Side-chain swaps in an antibody Fv modelled against a Thermoproteus protein

Target, a PAE0736-like N-terminal domain-containing protein from Thermoproteus: MAVILATTIGGKEAAIARDLCDCLYGQGDTAVVCEPISPGVFYAKFSDKSVLDRCLSMKYFKAMIKRVELYDGVSDSAPSQGYSRARRVGKYIFIKF

Starting antibody Fv: VH: QVQLVQSGAEVKKPGSSVKVSCKASGGPPGKFGISWVRQAPGQGLEWMGWISTLRGKTNYAQKFQGRVIITADESSNTAYMELNSLKSEDTAVYYCAKFSIGFVKKGGKTVFEQTLIWGQGTMVTVSS VL: DIVLTQTPLSLPVSLGDQASISCRSSQSLLHSNGNNYLHWYLQKPGQSPKLLIYKASNRASGVPDRFSGSGSGTDFTLKISRVEAEDLGVYFCSQSLTVKQITFGAGTKLELK

Predicted complex (target, then binder):
Amino acid sequence: MAVILATTIGGKEAAIARDLCDCLYGQGDTAVVCEPISPGVFYAKFSDKSVLDRCLSMKYFKAMIKRVELYDGVSDSAPSQGYSRARRVGKYIFIKF
Amino acid sequence: QVQLVQSGAEVKKPGSSVKVSCKASGGPPGKFGISWVRQAPGQGLEWMGWISTLRGKTNYAQKFQGRVIITADESSNTAYMELNSLKSEDTAVYYCAKFSIGFVKKGGKTVFEQTLIWGQGTMVTVSS
Amino acid sequence: DIVLTQTPLSLPVSLGDQASISCRSSQSLLHSNGNNYLHWYLQKPGQSPKLLIYKASNRASGVPDRFSGSGSGTDFTLKISRVEAEDLGVYFCSQSLTVKQITFGAGTKLELK
């Protein structure tokens, strides 16, 4: 599974995360996870990039989501090794190899 | 919240076909996946198939392969289930259902709630 | 196909009793993400099924805390700590490891003795 870190309008992150995961879920991704992290920030774990891109291309998501950053994983603890990039947001660490 | 509203009850003769509609309204402005499930009187729930309304892709239960056609109209947010070559054992209530994810607050935390939202059901009676 | 076997098929109770319903899956419902994709529904006569428990142990909104779900992998249990009249009906387990193929247990009828 892959992960996006997304930026929205502050106060809307929970609703937009729900709406994005509902789109992914309705397209057959039962393992999708979306969580708001902080004002204007949420993450989504997903299985199929092409499905994600189709969801994100909808007018609603284009208007509501400011930035999307792709990562390989998300963890609650620092990795010991093997990452080219790690970014902490709240209690989460986003990892890129 | 998403609501699923189905077409009305139908009485059909053996050998004919029925086409049941399911309109999604309310909730987020996204595309939907719709499942169809039936229940004969006094019996359990039987999954018939599913459509991705975003992709138009379908998947059918083996029992119904070749007799069921599930379609969707994106412009009206409506899915359809057509069952052909009807027999008396096809007498049942036919449901559409949608997976949905919602947020609720429990103990001050935002929690994802996964659910299957059901239409009201459509009674199809097949009799001579 | 994933087969769900519920036991018992009929569960007579008195009001105030504890009730326990089992659902066994022919394949593990534990996804690599750590979630079990097993759900519990209650259906009353003439009504659509209503969600009680999702992903094995999470109560849906508005569901009283006398309902609890447990289990992982292939074995799952729904418990009602004190049965009330409104709890009577048919309970179904359902799996959604993929939304493309959902299966249901045969149902357990919770009824008065």

The site centred on a target helix bearing R18, D19, D22 and Y25, and on the following stretch from G26 to A31. It was flanked by R54, M58 and Y60 on one side and a strand bearing C34 and E35 on the other. Binder residues are prefixed HC (heavy chain) or LC (light chain) and numbered sequentially along each chain; unprefixed residues belong to the target. All structures and binding effects were predicted by computation, and none was measured. Each design was compared with the parent sequence, meaning the best one up to that point.

(1) The LC L97F design was judged about equivalent to the parent sequence in predicted binding. This CDR-L3 residue hydrogen-bonded to T30 through its backbone both before and after the swap, which probably explains why a larger side chain mattered little. The swap was not retained.

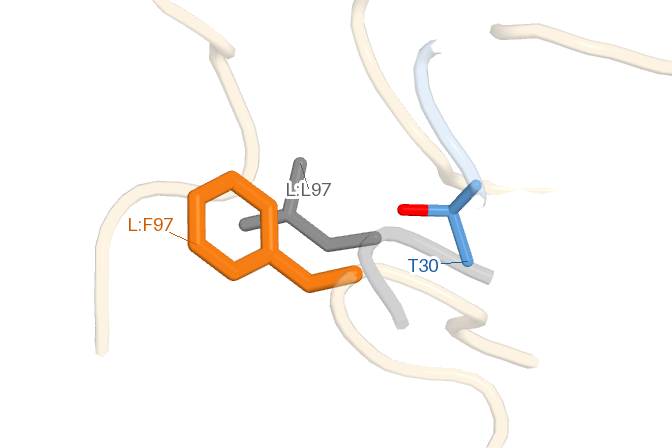
LC L97F beside target T30, with the old side chain in gray, the new one in orange and target residues in blue. Only one of the repeated predictions is pictured each time, with dashes for its possible hydrogen bonds; the text counts only contacts that most of the models share.

(2) In the design combining HC W50L, HC F112R and HC Q114L, the modelled association was weaker than in the parent sequence. HC W50 in CDR-H2 had rested on Q27 and G28, while in CDR-H3 HC F112 had lain against C34 and E35, and HC Q114 against Y25. The new complex could not be placed reliably. Losing two aromatic surfaces may have been costly, but no swap was tested alone.

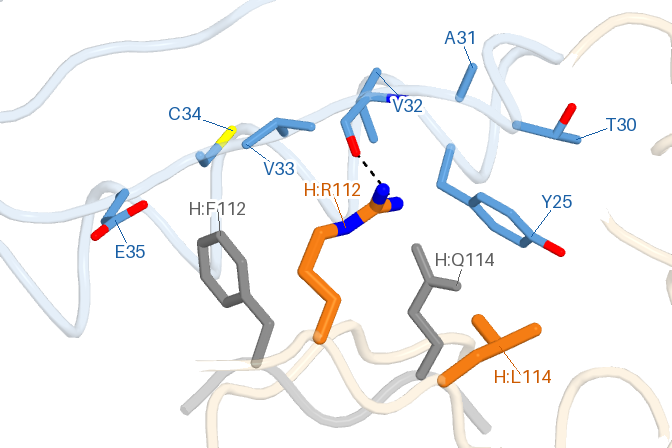
HC F112R and HC Q114L with target Y25 and the stretch from T30 to E35.

(3) HC S52N, LC H31Y and LC N33A together appeared to lower predicted affinity. HC S52 in CDR-H2 had hydrogen-bonded to Q27. In CDR-L1, LC H31 had packed against A31 and LC N33 had bonded to its backbone. Alanine cannot supply that side-chain bond, and asparagine may have been too long to replace serine, although no dependable pose emerged to confirm either idea.

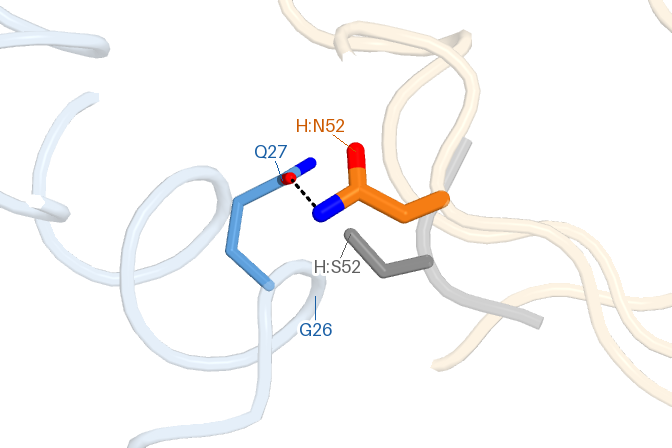
HC S52N near target G26 and Q27.

(4) With HC P29L, HC G33L and HC F99A, computed binding came out far weaker than for the parent sequence. In CDR-H1, HC P29 had touched Y60 and HC G33 had formed a backbone-to-backbone hydrogen bond with G26. HC F99 in CDR-H3 had leaned on Y25. The new arrangement was uncertain; crowding of the close backbone approach and loss of the ring were both plausible causes.

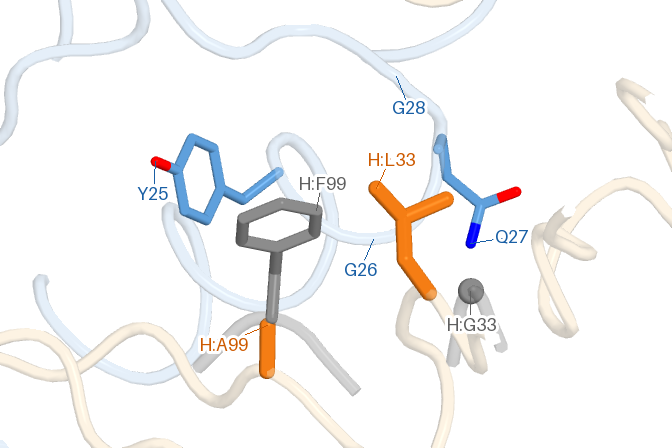
HC G33L and HC F99A laid onto the parent pose, with target Y25, G26, Q27 and G28.

(5) By the model's reckoning, the HC S100P design was a much weaker binder than the parent sequence. The serine had only grazed D22 and Y25, and the proline gave no trustworthy pose. Proline restricts the backbone and lacks an amide hydrogen, so it may have distorted CDR-H3 between two contacting residues, HC F99 and HC I101.

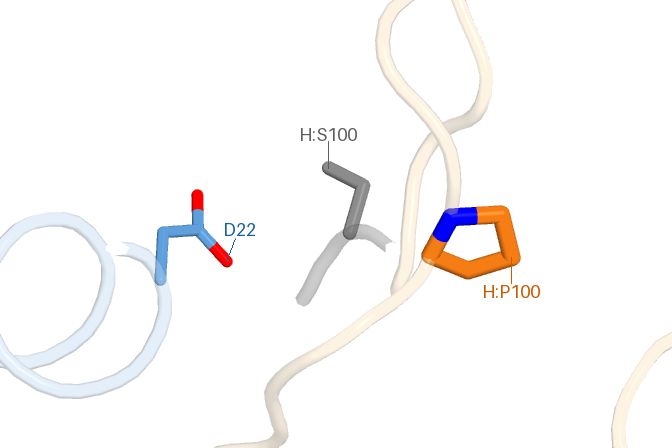
HC S100P near target D22.

(6) The HC R55L design was predicted to bind the target better. The CDR-H2 arginine had sat close to the like charge of R54, whereas leucine packed against Q27 and V51. Exchanging repulsion for nonpolar contact was the likely benefit. HC L54 also gained a backbone hydrogen bond to R54, and HC I101 gained both packing and a backbone bond with R18. This design became the parent sequence.

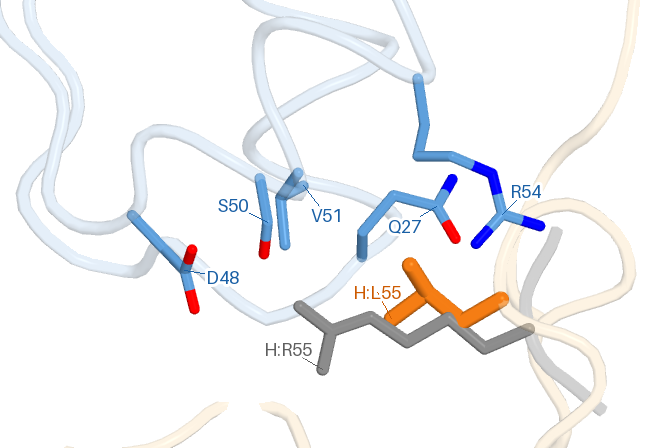
HC R55L with target Q27, D48, S50, V51 and R54.

(7) The design with HC L54Y, HC F103Y and LC N33Y was judged far worse than the parent sequence in predicted binding, and its pose shifted. HC residue 54 left Q27, R54 and C55 for D19, D22, C23, M58 and F61. HC residue 103 moved from A14, A15 and R18 to C34, E35 and P36, and LC residue 33 went from brushing A31 to touching M1. The bond from HC S52 to Q27 was lost. The bulkier tyrosines may have been collectively unable to fit the original arrangement.

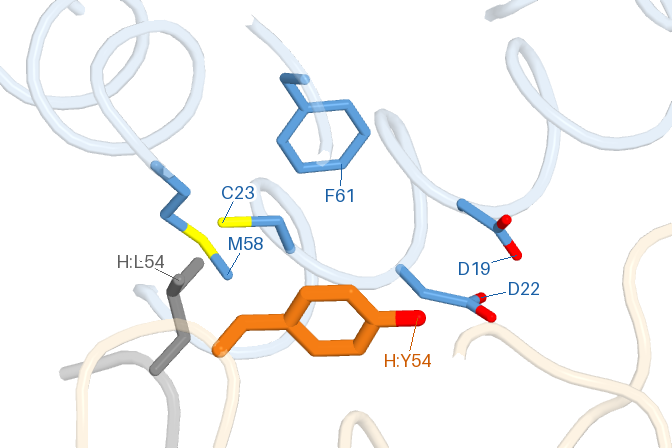
HC L54Y with target D19, D22, C23, M58 and F61, the old binder being laid onto the new pose.

(8) In the HC K109W design, the modelled association was much weaker than in the parent sequence. The CDR-H3 lysine had lain near the like charge of K91, yet replacing it with a large aromatic residue left no reliable pose. The contacts did not explain this result.

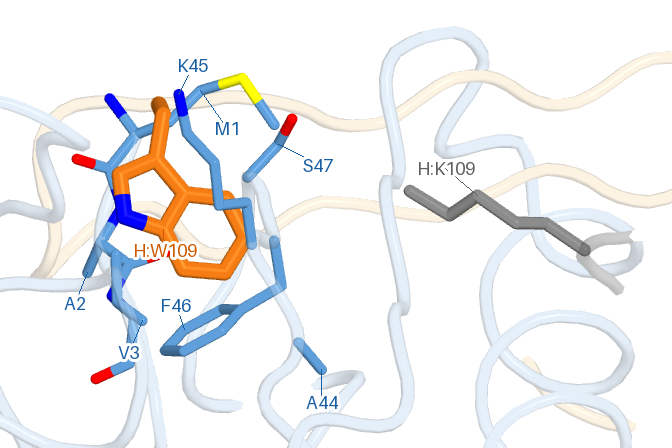
HC K109W laid onto the parent pose, with target M1 to V3 and A44 to S47.

(9) HC F32Y, HC S52D and LC K100N together appeared to leave predicted affinity far lower. HC F32 in CDR-H1 and LC K100 in CDR-L3 had made only glancing contact with Q27, while HC S52 had hydrogen-bonded to it. No convincing complex was obtained. Burying a charge in place of the serine hydroxyl may have been unfavorable, but that swap was not isolated.

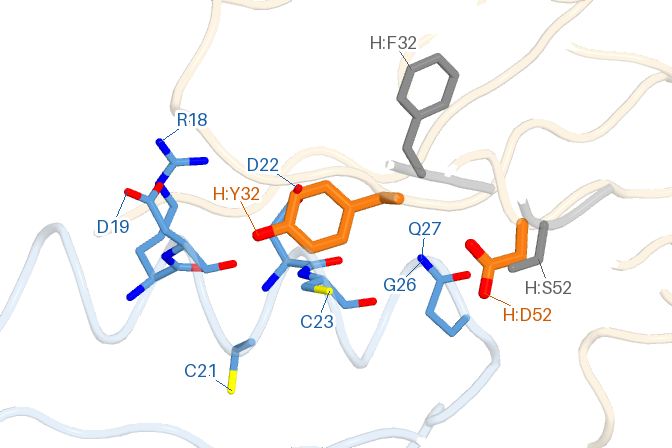
HC F32Y and HC S52D laid onto the parent pose, with target residues including R18, D22, G26 and Q27.

(10) With HC S52D, HC F99N and HC I101M, computed binding came out far weaker than for the parent sequence. The swaps altered the serine bonded to Q27, the ring against Y25, and the branched side chain lying on R18, C21, D22 and Y25. The resulting pose was too uncertain to show which change mattered most.

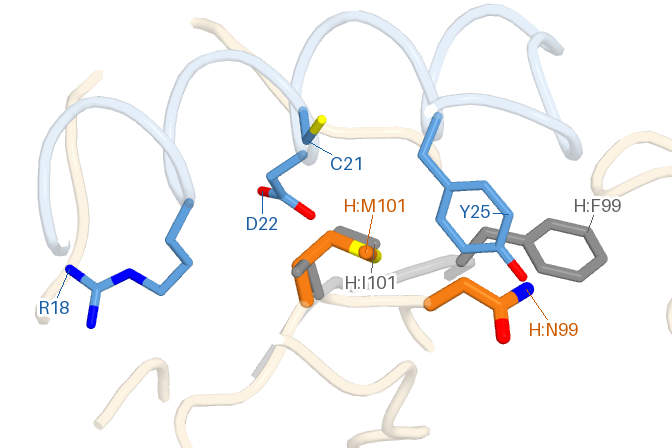
HC I101M and HC F99N with target R18, C21, D22 and Y25.

(11) By the model's reckoning, the HC F99H design was a much stronger binder than the parent sequence. Both rings packed against Y25, and the only added contact was packing of HC S52 on Q27. A smaller, more polar ring may have suited this spot better, although the contacts did not account for so large a gain. The swap was carried forward.

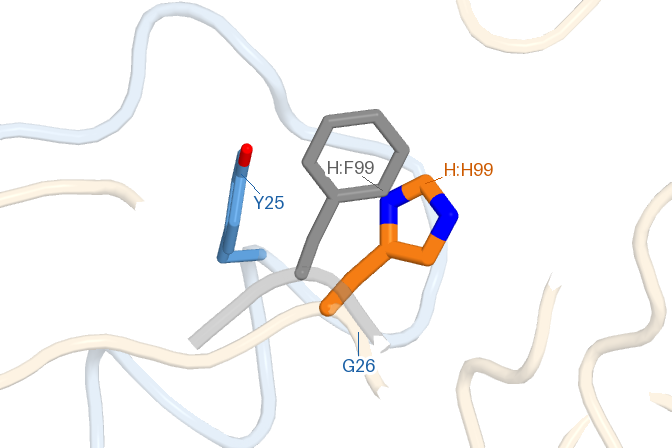
HC F99H beside target Y25 and G26.

(12) The HC H99V design was predicted to bind much less well than the parent sequence. Valine still touched Y25, and HC Q114 gained a hydrogen bond to that residue. However, HC S52 lost its packing on Q27, HC I101 lost its packing on R18, and HC F112 slid from P36 to V33. A flat ring probably seated the loop better than a short, branched side chain. Histidine was kept.

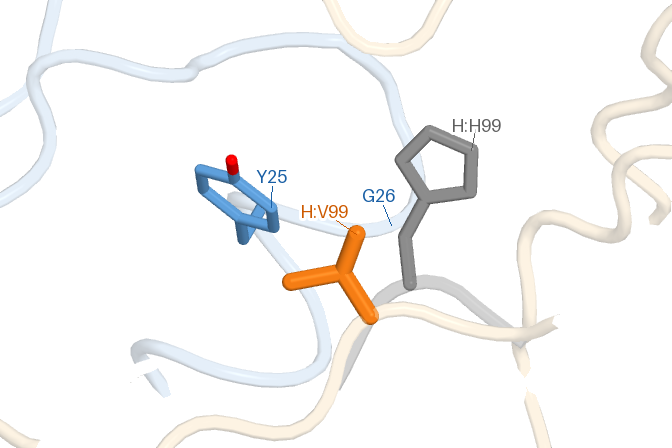
HC H99V beside target Y25 and G26.

(13) The design with HC F32Y, HC G102D and LC Q101R was judged better than the parent sequence in predicted binding. In CDR-H3, HC G102 had scarcely reached R18, whereas the aspartate formed a salt bridge with it. HC residue 32 stayed marginal, now skimming D22 and Q27, and LC residue 101 in CDR-L3 had no consistent contact before or after. CDR-H1 gained contacts with D19, Q27 and M58, while HC I101 lost its packing on R18 and LC Y37 its bond to T30. The salt bridge was the most evident explanation, but the swaps were not separated. All three entered the parent sequence.

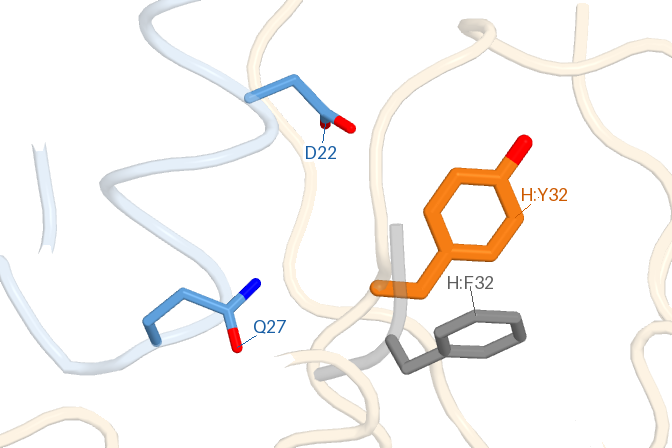
HC F32Y near target D22 and Q27.

(14) In the HC G30R design, the modelled association was weaker than in the parent sequence. The CDR-H1 glycine had lightly touched C23, M58 and F61, and the arginine formed a salt bridge with D19. However, HC P28 moved from R18 and D22 to Y60, and HC P29 lost D19. The new charge pair apparently did not repay the disturbed packing, and glycine was kept.

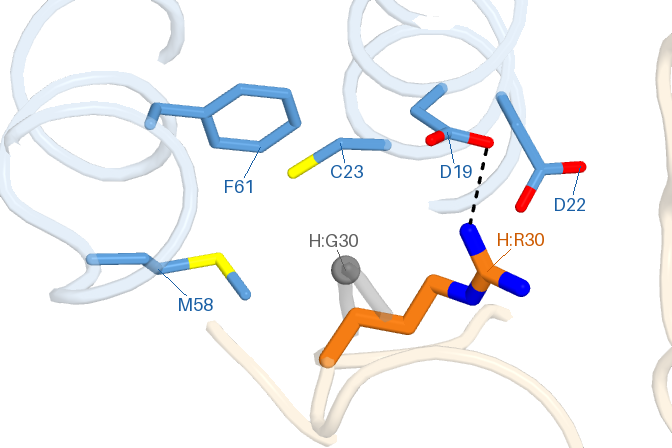
HC G30R with target D19, D22, C23, M58 and F61.

(15) HC P28Q appeared to lower predicted affinity. The CDR-H1 proline had lain against R18, D19 and D22, whereas glutamine only brushed D19, and HC P29 again lost its contact there. The rigid ring probably held the loop against the helix. The swap was not retained.

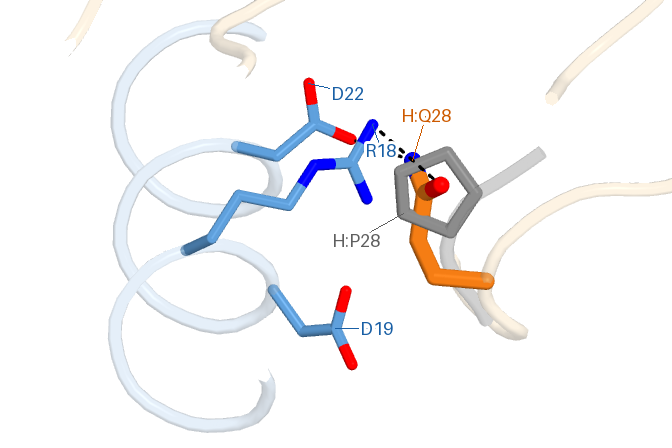
HC P28Q with target R18, D19 and D22.

Design 13 was the best overall, carrying HC F32Y, HC R55L, HC F99H, HC G102D and LC Q101R. Its interface was modelled with confidence, and its predicted binding was far better than that of the starting Fv.

Final sequence: VH: QVQLVQSGAEVKKPGSSVKVSCKASGGPPGKYGISWVRQAPGQGLEWMGWISTLLGKTNYAQKFQGRVIITADESSNTAYMELNSLKSEDTAVYYCAKHSIDFVKKGGKTVFEQTLIWGQGTMVTVSS VL: DIVLTQTPLSLPVSLGDQASISCRSSQSLLHSNGNNYLHWYLQKPGQSPKLLIYKASNRASGVPDRFSGSGSGTDFTLKISRVEAEDLGVYFCSQSLTVKRITFGAGTKLELK

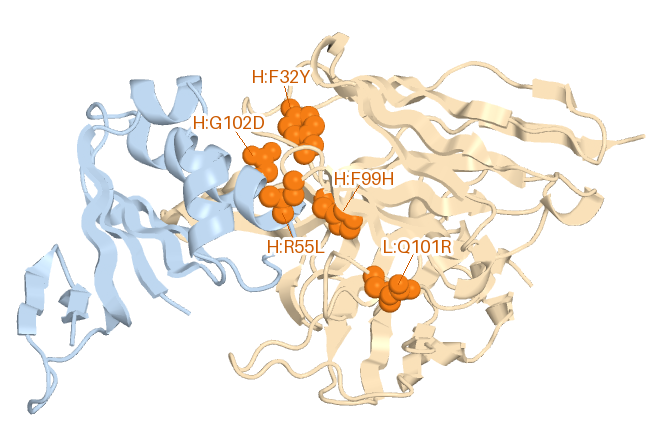
The whole final complex, with the target in pale blue, the binder in pale orange and side chains differing from the start as orange spheres.

The predictions favored histidine over phenylalanine or valine at HC 99, against Y25, and a nonpolar residue over a positive one at HC 55, beside V51 and R54. Along the helix they favored proline at HC 28, glycine at HC 30, and complementary charges, with HC K98 meeting D22 and HC D102 meeting R18, although neither charge was tested alone. Evidence from combined swaps supported keeping the small hydroxyl of HC S52 at Q27, aliphatic HC L54 and HC I101, and aromatic HC W50, HC F103 and HC F112. The light chain covered G28, T30 and A31 and tolerated phenylalanine at LC 97. The predictions disfavored proline at HC 100, tryptophan at HC 109, and a salt bridge gained at the expense of existing loop packing.